Interviewer: Which surface of the target does the binder cover?

Designer: The target is a C-type lysozyme inhibitor domain-containing protein from Paracoccaceae. The binder, a 125-residue nanobody, covers a patch of strands bearing aromatic and aliphatic side chains, bordered by loops with acidic residues.

Interviewer: The target sequence is: MRYLLLSLLLATPALAESQRDGFTCAVLRSCDLQGTCTEGGEGFDLAFLGGGLEVAMNGDHLSPVYDGVLQTAAWESAGRIYQLRFTGDGAGLLTASPVEGSADEAALMTIHCSPE

The starting nanobody is: QVQLVESGGGSVQAGGSLRLSCAASGNISSIKAMGWFRQGPGKEREGVASIQLQLGMTYYTDSVKGRFTISQDNAKNTIYLQMNSLKPEDTAMYFCAGRDRYGPGYSDPSKYDYWGRGTQVTVSS

Folding the sequences together gives this model.
Amino acid sequence: MRYLLLSLLLATPALAESQRDGFTCAVLRSCDLQGTCTEGGEGFDLAFLGGGLEVAMNGDHLSPVYDGVLQTAAWESAGRIYQLRFTGDGAGLLTASPVEGSADEAALMTIHCSPE
Amino acid sequence: QVQLVESGGGSVQAGGSLRLSCAASGNISSIKAMGWFRQGPGKEREGVASIQLQLGMTYYTDSVKGRFTISQDNAKNTIYLQMNSLKPEDTAMYFCAGRDRYGPGYSDPSKYDYWGRGTQVTVSS
């Protein structure tokens, strides 16, 4: 058992981050059903890993339901249902609606996901 | 065993369009991403466009953004490259490629497991 392996472990945080295969997703615009839009917003992380698709949002780590034929993913976070699809070159569309409550509280968001 | 077969190459004048197809067959359920690469005379093979098959996430090299579109059919056995506003610099052998894993390196040929034989695209001025 060699100190080299232990020293490598002490340096591994930077190496592990350089080997990440995830995506950072930014919310570019969020609009409500009244047509009121805001720029920006809280982003989320998306990763395709050996175990499938993972989402990190609102402090949650989630395994979404997804359909490879329709190319959409859905998950619940912080009392809202989200649905995601991509439109090209990292751009996508994210909807959010309340798990329970008025559909008027729904939002439509444009997003962009970049490789980490 | 996976086979990738490209078609749709040919000669066209600058400003023209071509649509490339890549049909995948064999044990294809393991394929996670596919892409198009090209190699011009005396040049290294370079990435053109890629698609992550699960959610249809696409990425493009800068020189083709707005002109080329990668897509897949609903059966997910075939990908396409729609090539518009072609330039003489787009002249190359175009290769379809596939990979069994997720991860970065969408434009890196060494990260792809399966390759087609290529189809020639020639754009005359």

Numbering runs sequentially along each chain, without an antibody scheme. How do they meet?

Designer: All structures and binding outcomes here are computational estimates, and none has been measured. In CDR2, the binder's Leu55 and Met57 lie against the target's Phe48 and Phe86, while its Thr58 and Tyr59 meet the target's Asp89 and Gly90. Its framework Lys65 forms a salt bridge with that aspartate, and CDR3 reaches the target's Asp21, Phe48 and Leu49. Each mutant carries one change to the binder and is compared with the reference, the best design so far.

Interviewer: How does G56D alter the way the binder recognises the target?

Designer: Predicted recognition worsens sharply. Gly56 in CDR2 only grazes the target's Gln71 and Phe86, and with aspartate there is no reliable bound model. A charged side chain may not fit here, or the loop may need glycine's backbone freedom.

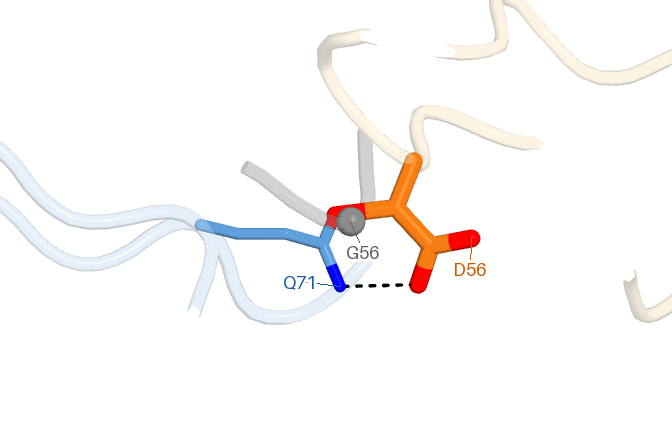
G56D beside the target's Gln71, with the old residue gray, the new one orange and target residues blue. Throughout, dashed lines are the polar contacts of just the one model drawn; the discussion ignores those that don't recur across predictions.

Interviewer: Rank T58Y against the reference: which binds more strongly?

Designer: The reference is predicted to, by far. Thr58 pairs its backbone with the target's Asp89 and Gly90 and makes a further hydrogen bond to the Asp89 backbone. The mutant has no dependable pose. A bulky ring plausibly disrupts that close approach.

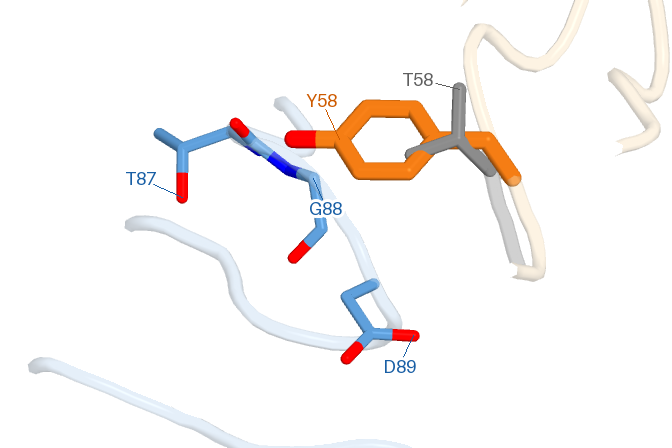
T58Y laid onto the reference pose, with the target's Thr87, Gly88 and Asp89.

Interviewer: Judge M57W: does binding drop?

Designer: Yes, it drops steeply in the prediction. Met57 nestles against the target's Phe23, Phe48 and Phe86, whereas the tryptophan mutant cannot be placed with confidence. Both side chains are hydrophobic, so I suspect shape: methionine can bend among rings where a rigid indole cannot.

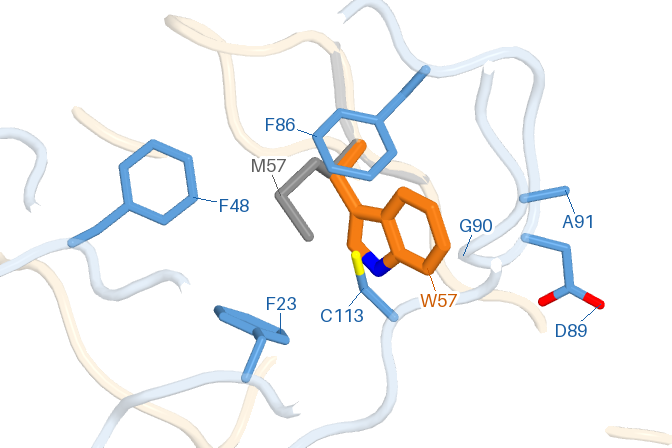
M57W laid onto the reference pose, with target residues including Phe23, Phe48 and Phe86.

Interviewer: How would Q52H change the interaction?

Designer: It is expected to weaken it. Gln52 in CDR2 has no persistent contact with the target, yet histidine leaves the binding position uncertain. The contacts don't explain this loss.

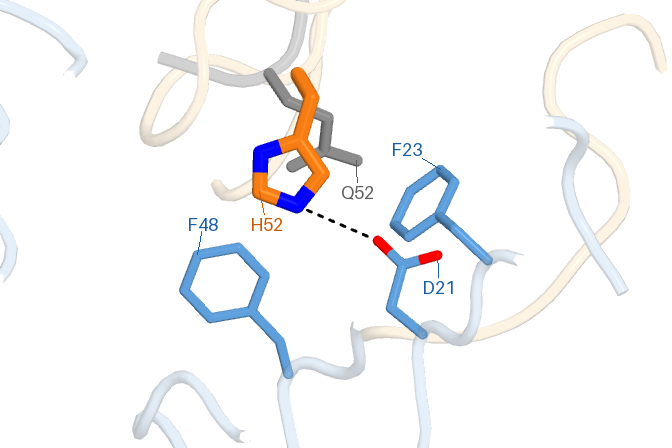
Q52H with the target's Asp21, Phe23 and Phe48.

Interviewer: Compare G56A with the reference: which binds more tightly?

Designer: The reference does, by a wide computed margin. Gly56's light touch on the target's Gln71 and Phe86 gives way to no trustworthy pose. Since even a methyl group fares badly, charge alone is unlikely to explain the aspartate result. Tight space or a backbone shape that needs glycine would fit both.

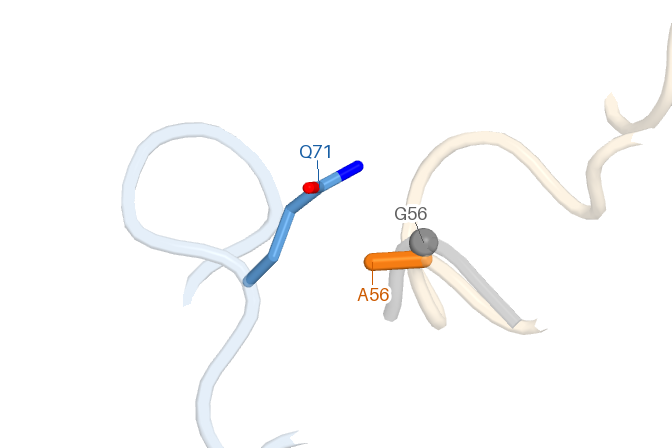
G56A laid onto the reference pose, beside the target's Gln71.

Interviewer: What does L55M do to recognition?

Designer: It is essentially unchanged in the prediction. Leu55 rests on the target's Phe48, Leu53, Thr72, Ala73 and Phe86. Methionine keeps these except Leu53, and adds Tyr66, Gln71 and Leu84. Elsewhere, the binder's Gln52 reaches the target's Phe48, and its Tyr106 hydrogen-bonds to the target's Asp21. Another flexible hydrophobic chain seems acceptable, but the added contacts bring no advantage, so leucine stays.

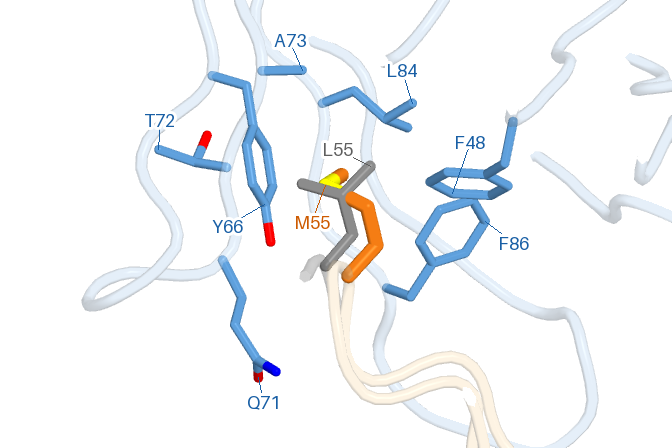
L55M with target residues including Phe48, Tyr66, Leu84 and Phe86.

Interviewer: Where does L55H rank against the reference?

Designer: The reference is modelled as stronger. Leucine's packing around the target's Phe48 and Phe86 is replaced by no well-defined complex. A polar, rigid ring probably suits this greasy recess less well than leucine or methionine.

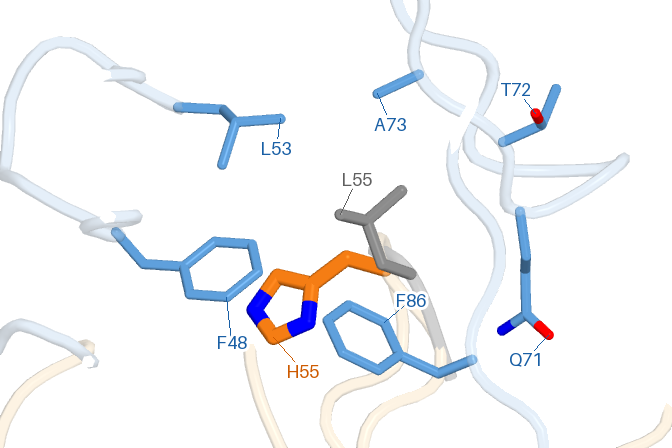
L55H laid onto the reference pose, with target residues including Phe48, Leu53 and Phe86.

Interviewer: Does binding drop with Y59N?

Designer: Yes, predicted binding falls heavily. Tyr59 spreads across the target's Phe23, Asp89, Gly90 and Pro115 and hydrogen-bonds to the backbone of its Cys113. The mutant finds no convincing pose. Asparagine can also form hydrogen bonds, but likely lacks the reach and broad face needed here.

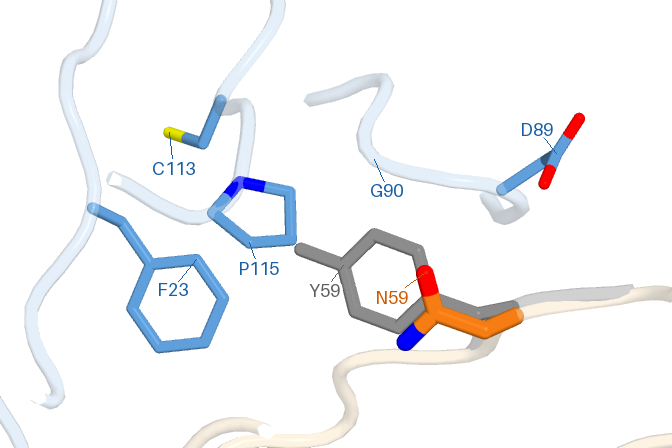
Y59N laid onto the reference pose, with the target's Phe23, Asp89, Gly90, Cys113 and Pro115.

Interviewer: What would L55S do to the interaction?

Designer: It is predicted to weaken it greatly, leaving the bound arrangement unresolved. Small, polar serine presumably cannot fill the space that leucine occupies between the target's Phe48, Leu53 and Phe86.

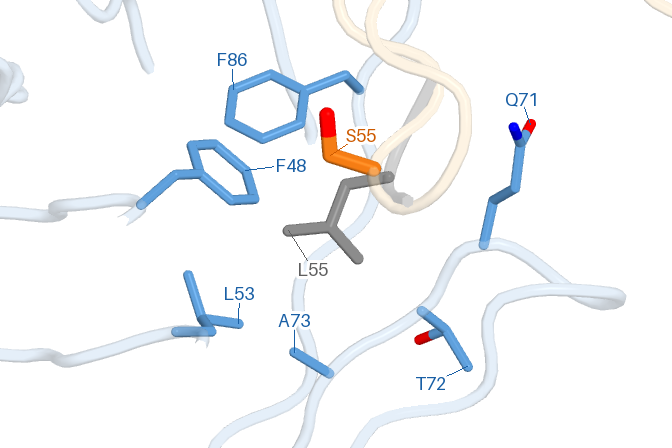
L55S laid onto the reference pose, with target residues including Phe48, Leu53 and Phe86.

Interviewer: Which binds more tightly, Y102V or the reference?

Designer: Y102V is predicted to, by a large margin, and it becomes the reference. Tyr102 in CDR3 touches the target's Phe48 and Leu49; valine keeps both and adds Gln19, Arg20 and Asp21. The binder's Lys32 and Gln54 gain hydrogen bonds to the target backbone at Gly50 and Leu49, respectively, and its Gln52 meets the target's Phe48. The smaller residue may let the loops settle closer, although the binder's Tyr59 loses its hold on the target's Asp89, Gly90 and Cys113.

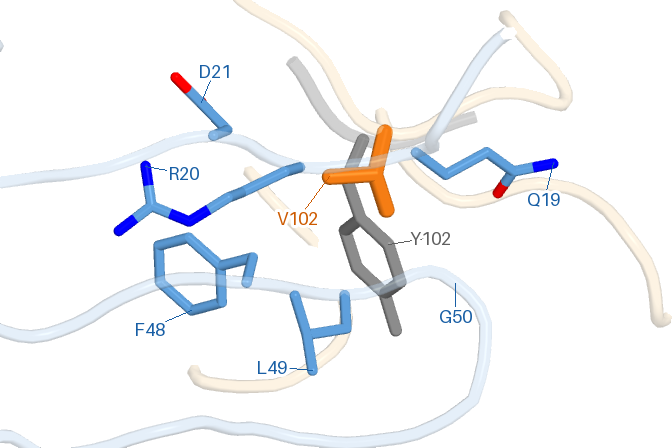
Y102V with the target's Gln19, Arg20, Asp21, Phe48, Leu49 and Gly50.

Interviewer: How does L55F alter recognition?

Designer: Computed recognition becomes far worse. In this reference, Leu55 touches the target's Tyr66 and Gln71 as well as its earlier partners. Phenylalanine yields no credible pose. Taken with methionine, histidine and serine, this suggests a recess that wants a medium-sized, nonaromatic hydrophobic chain.

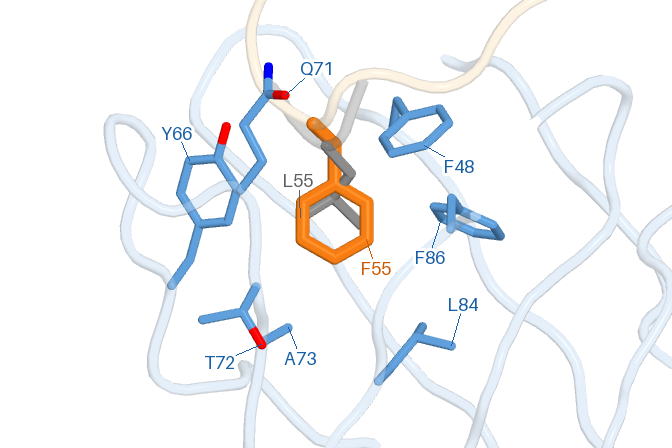
L55F with target residues including Phe48, Tyr66, Leu84 and Phe86.

Interviewer: Rank G103S against the reference.

Designer: The reference is expected to bind much more strongly. Gly103 in CDR3 just brushes the target's Arg20 and Asp21, and the serine mutant's placement is unreliable. Such slight contact explains little, though a side chain might crowd the target or distort the loop.

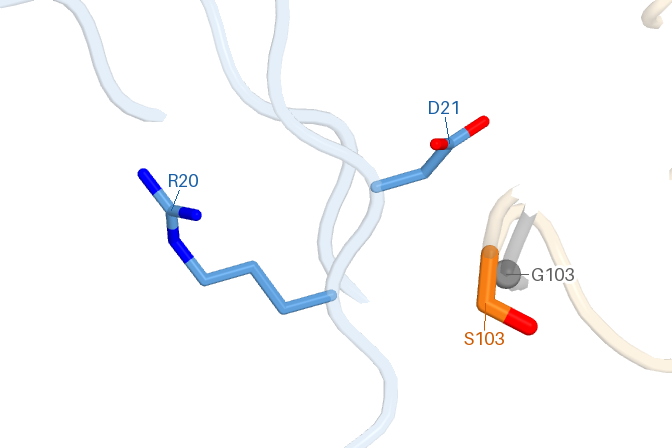
G103S laid onto the reference pose, with the target's Arg20 and Asp21.

Interviewer: Judge M57F: does binding drop?

Designer: Yes, and the predicted drop is large. Met57 now contacts the target's Cys113 alongside Phe23, Phe48 and Phe86, while phenylalanine gives no secure pose. As with tryptophan, a rigid ring seems a poor substitute for a slender chain, even among aromatic neighbours.

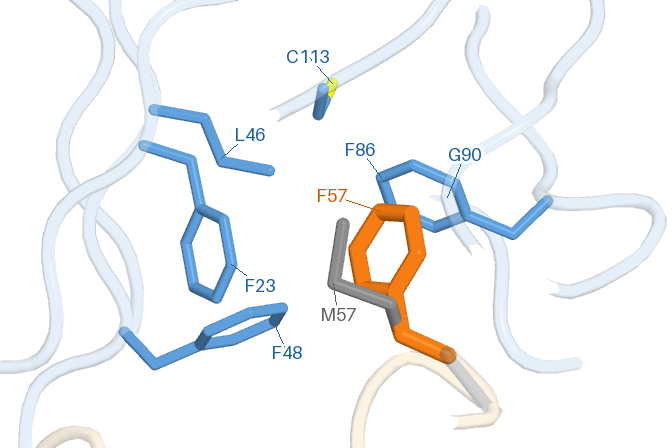
M57F laid onto the reference pose, with target residues including Phe23, Leu46, Phe48 and Phe86.

Interviewer: How would K32V change the interaction?

Designer: The prediction is that it would weaken it. Lys32 in CDR1 hydrogen-bonds to the backbone of the target's Gly50, whereas valine makes no lasting contact. The binder's Gln54 trades bonds to the target backbone at Leu49 and Gly52 for one to Tyr66, and its Met57 leaves the target's Cys113. Lysine's long polar reach may help secure this edge.

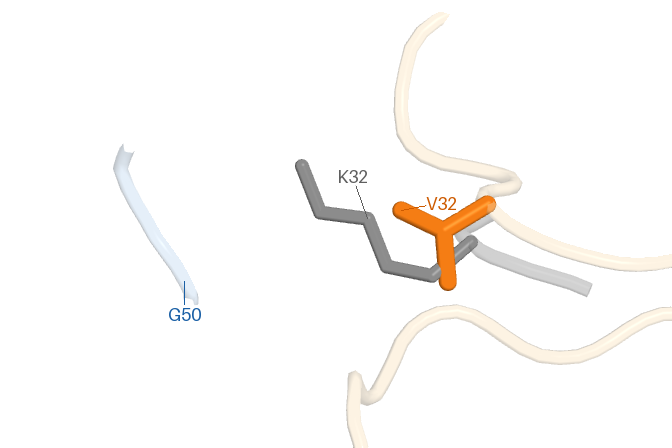
K32V beside the target's Gly50.

Interviewer: Compare Y106L with the reference: which binds more tightly?

Designer: Y106L does in the prediction, so it becomes the reference, keeping Val102. Tyr106 in CDR3 leans on the target's Asp21 and hydrogen-bonds to it, while leucine only skims Asp21 and Phe23. The binder's Met57 loses the target's Cys113, but its Tyr59 regains the target's Asp89, Gly90 and the bond to the Cys113 backbone. The benefit may therefore be indirect, through better seating of CDR2.

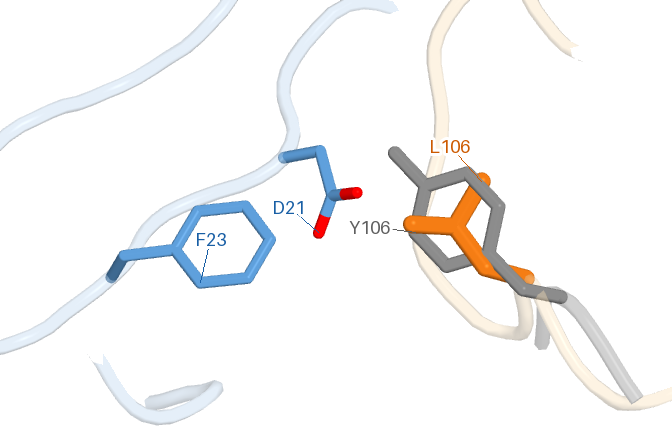
Y106L with the target's Asp21 and Phe23.

Interviewer: How does L106S alter recognition?

Designer: Modelled recognition worsens markedly. Leucine's faint contact with the target's Asp21 and Phe23 disappears with serine. The binder's Lys32 and Gln54 lose their bonds to the target backbone at Gly50 and Leu49, and its Val102 slips off Leu49, although its Met57 gains the target's Leu46. Some hydrophobic bulk here, which tyrosine and leucine both supply, may support the loops.

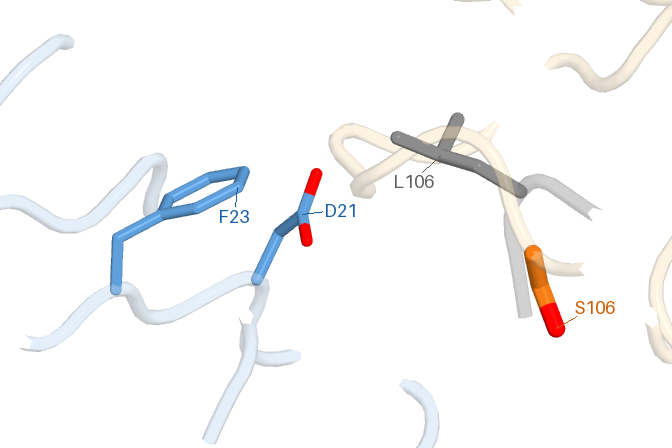
L106S with the target's Asp21 and Phe23.

Interviewer: Rank V102N against the reference: which binds more strongly?

Designer: The mutant appears stronger in the prediction and is carried forward. Valine packs against the target's Gln19, Arg20, Asp21, Phe48 and Leu49. Asparagine keeps Asp21 and Phe48, and hydrogen-bonds to Asp21 through both backbone and side chain. The binder's Arg101 gains a salt bridge to that aspartate, and its Met57 reaches the target's Leu46. Its Lys32 and Gln54 lose their bonds to the target's Gly50 and Leu49, and its Leu55 leaves the target's Gln71. Asparagine is compact like valine, and its amide likely suits the acidic neighbour better.

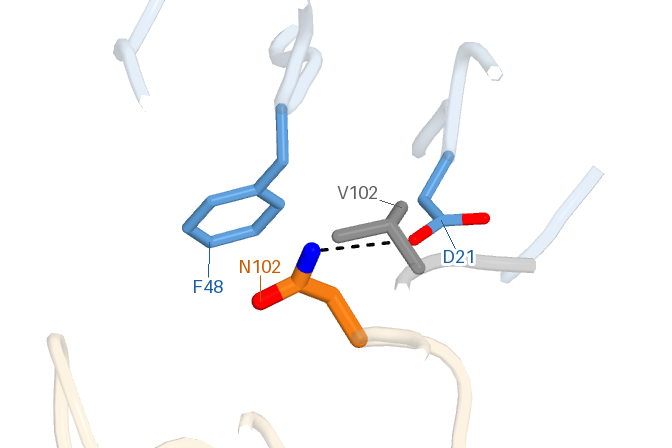
V102N with the target's Asp21 and Phe48, the previous binder laid onto the new pose.

Interviewer: Which design comes out best overall?

Designer: The one with Asn102, reached by way of valine, and Leu106. It has a confidently modelled interface and is predicted to bind far better than the start.

Its sequence is: QVQLVESGGGSVQAGGSLRLSCAASGNISSIKAMGWFRQGPGKEREGVASIQLQLGMTYYTDSVKGRFTISQDNAKNTIYLQMNSLKPEDTAMYFCAGRDRNGPGLSDPSKYDYWGRGTQVTVSS

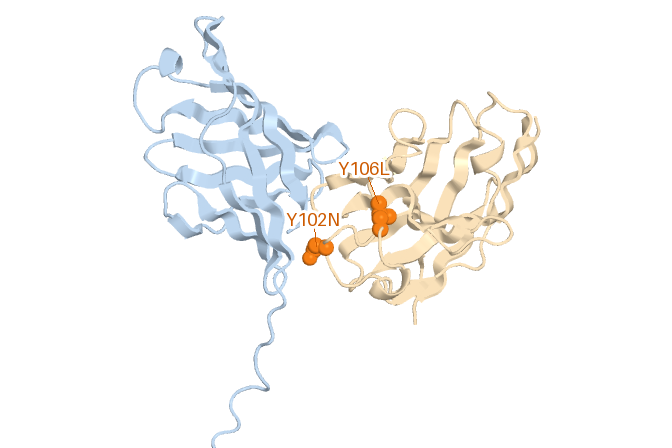
The whole final complex, target pale blue and binder pale orange, with side chains that differ from the start as orange spheres.

Interviewer: What does this target want from a binder?

Designer: The predictions favor medium-sized, nonaromatic hydrophobic chains against the target's Phe23, Phe48 and Phe86: leucine or methionine at binder position 55, and methionine at 57. Beside these, they favor keeping Thr58 paired with the backbone of the target's Asp89 and Gly90, and Tyr59 reaching its Cys113 and Pro115. The binder's Tyr60 and Lys65 also hold the target's Asp89, though neither is varied here.

In CDR3, they favor a compact residue at binder position 102, preferably asparagine, which joins Arg101 in engaging the target's Asp21, and leucine at 106. They favor retaining the binder's Gln52, and also Lys32, though its bond is absent from the final model.

The changes to avoid in the binder, on these predictions, are rings at 55, 57 or 58, small polar residues at 55, 59 or 106, and side chains in place of Gly56 or Gly103, however little those glycines touch the target.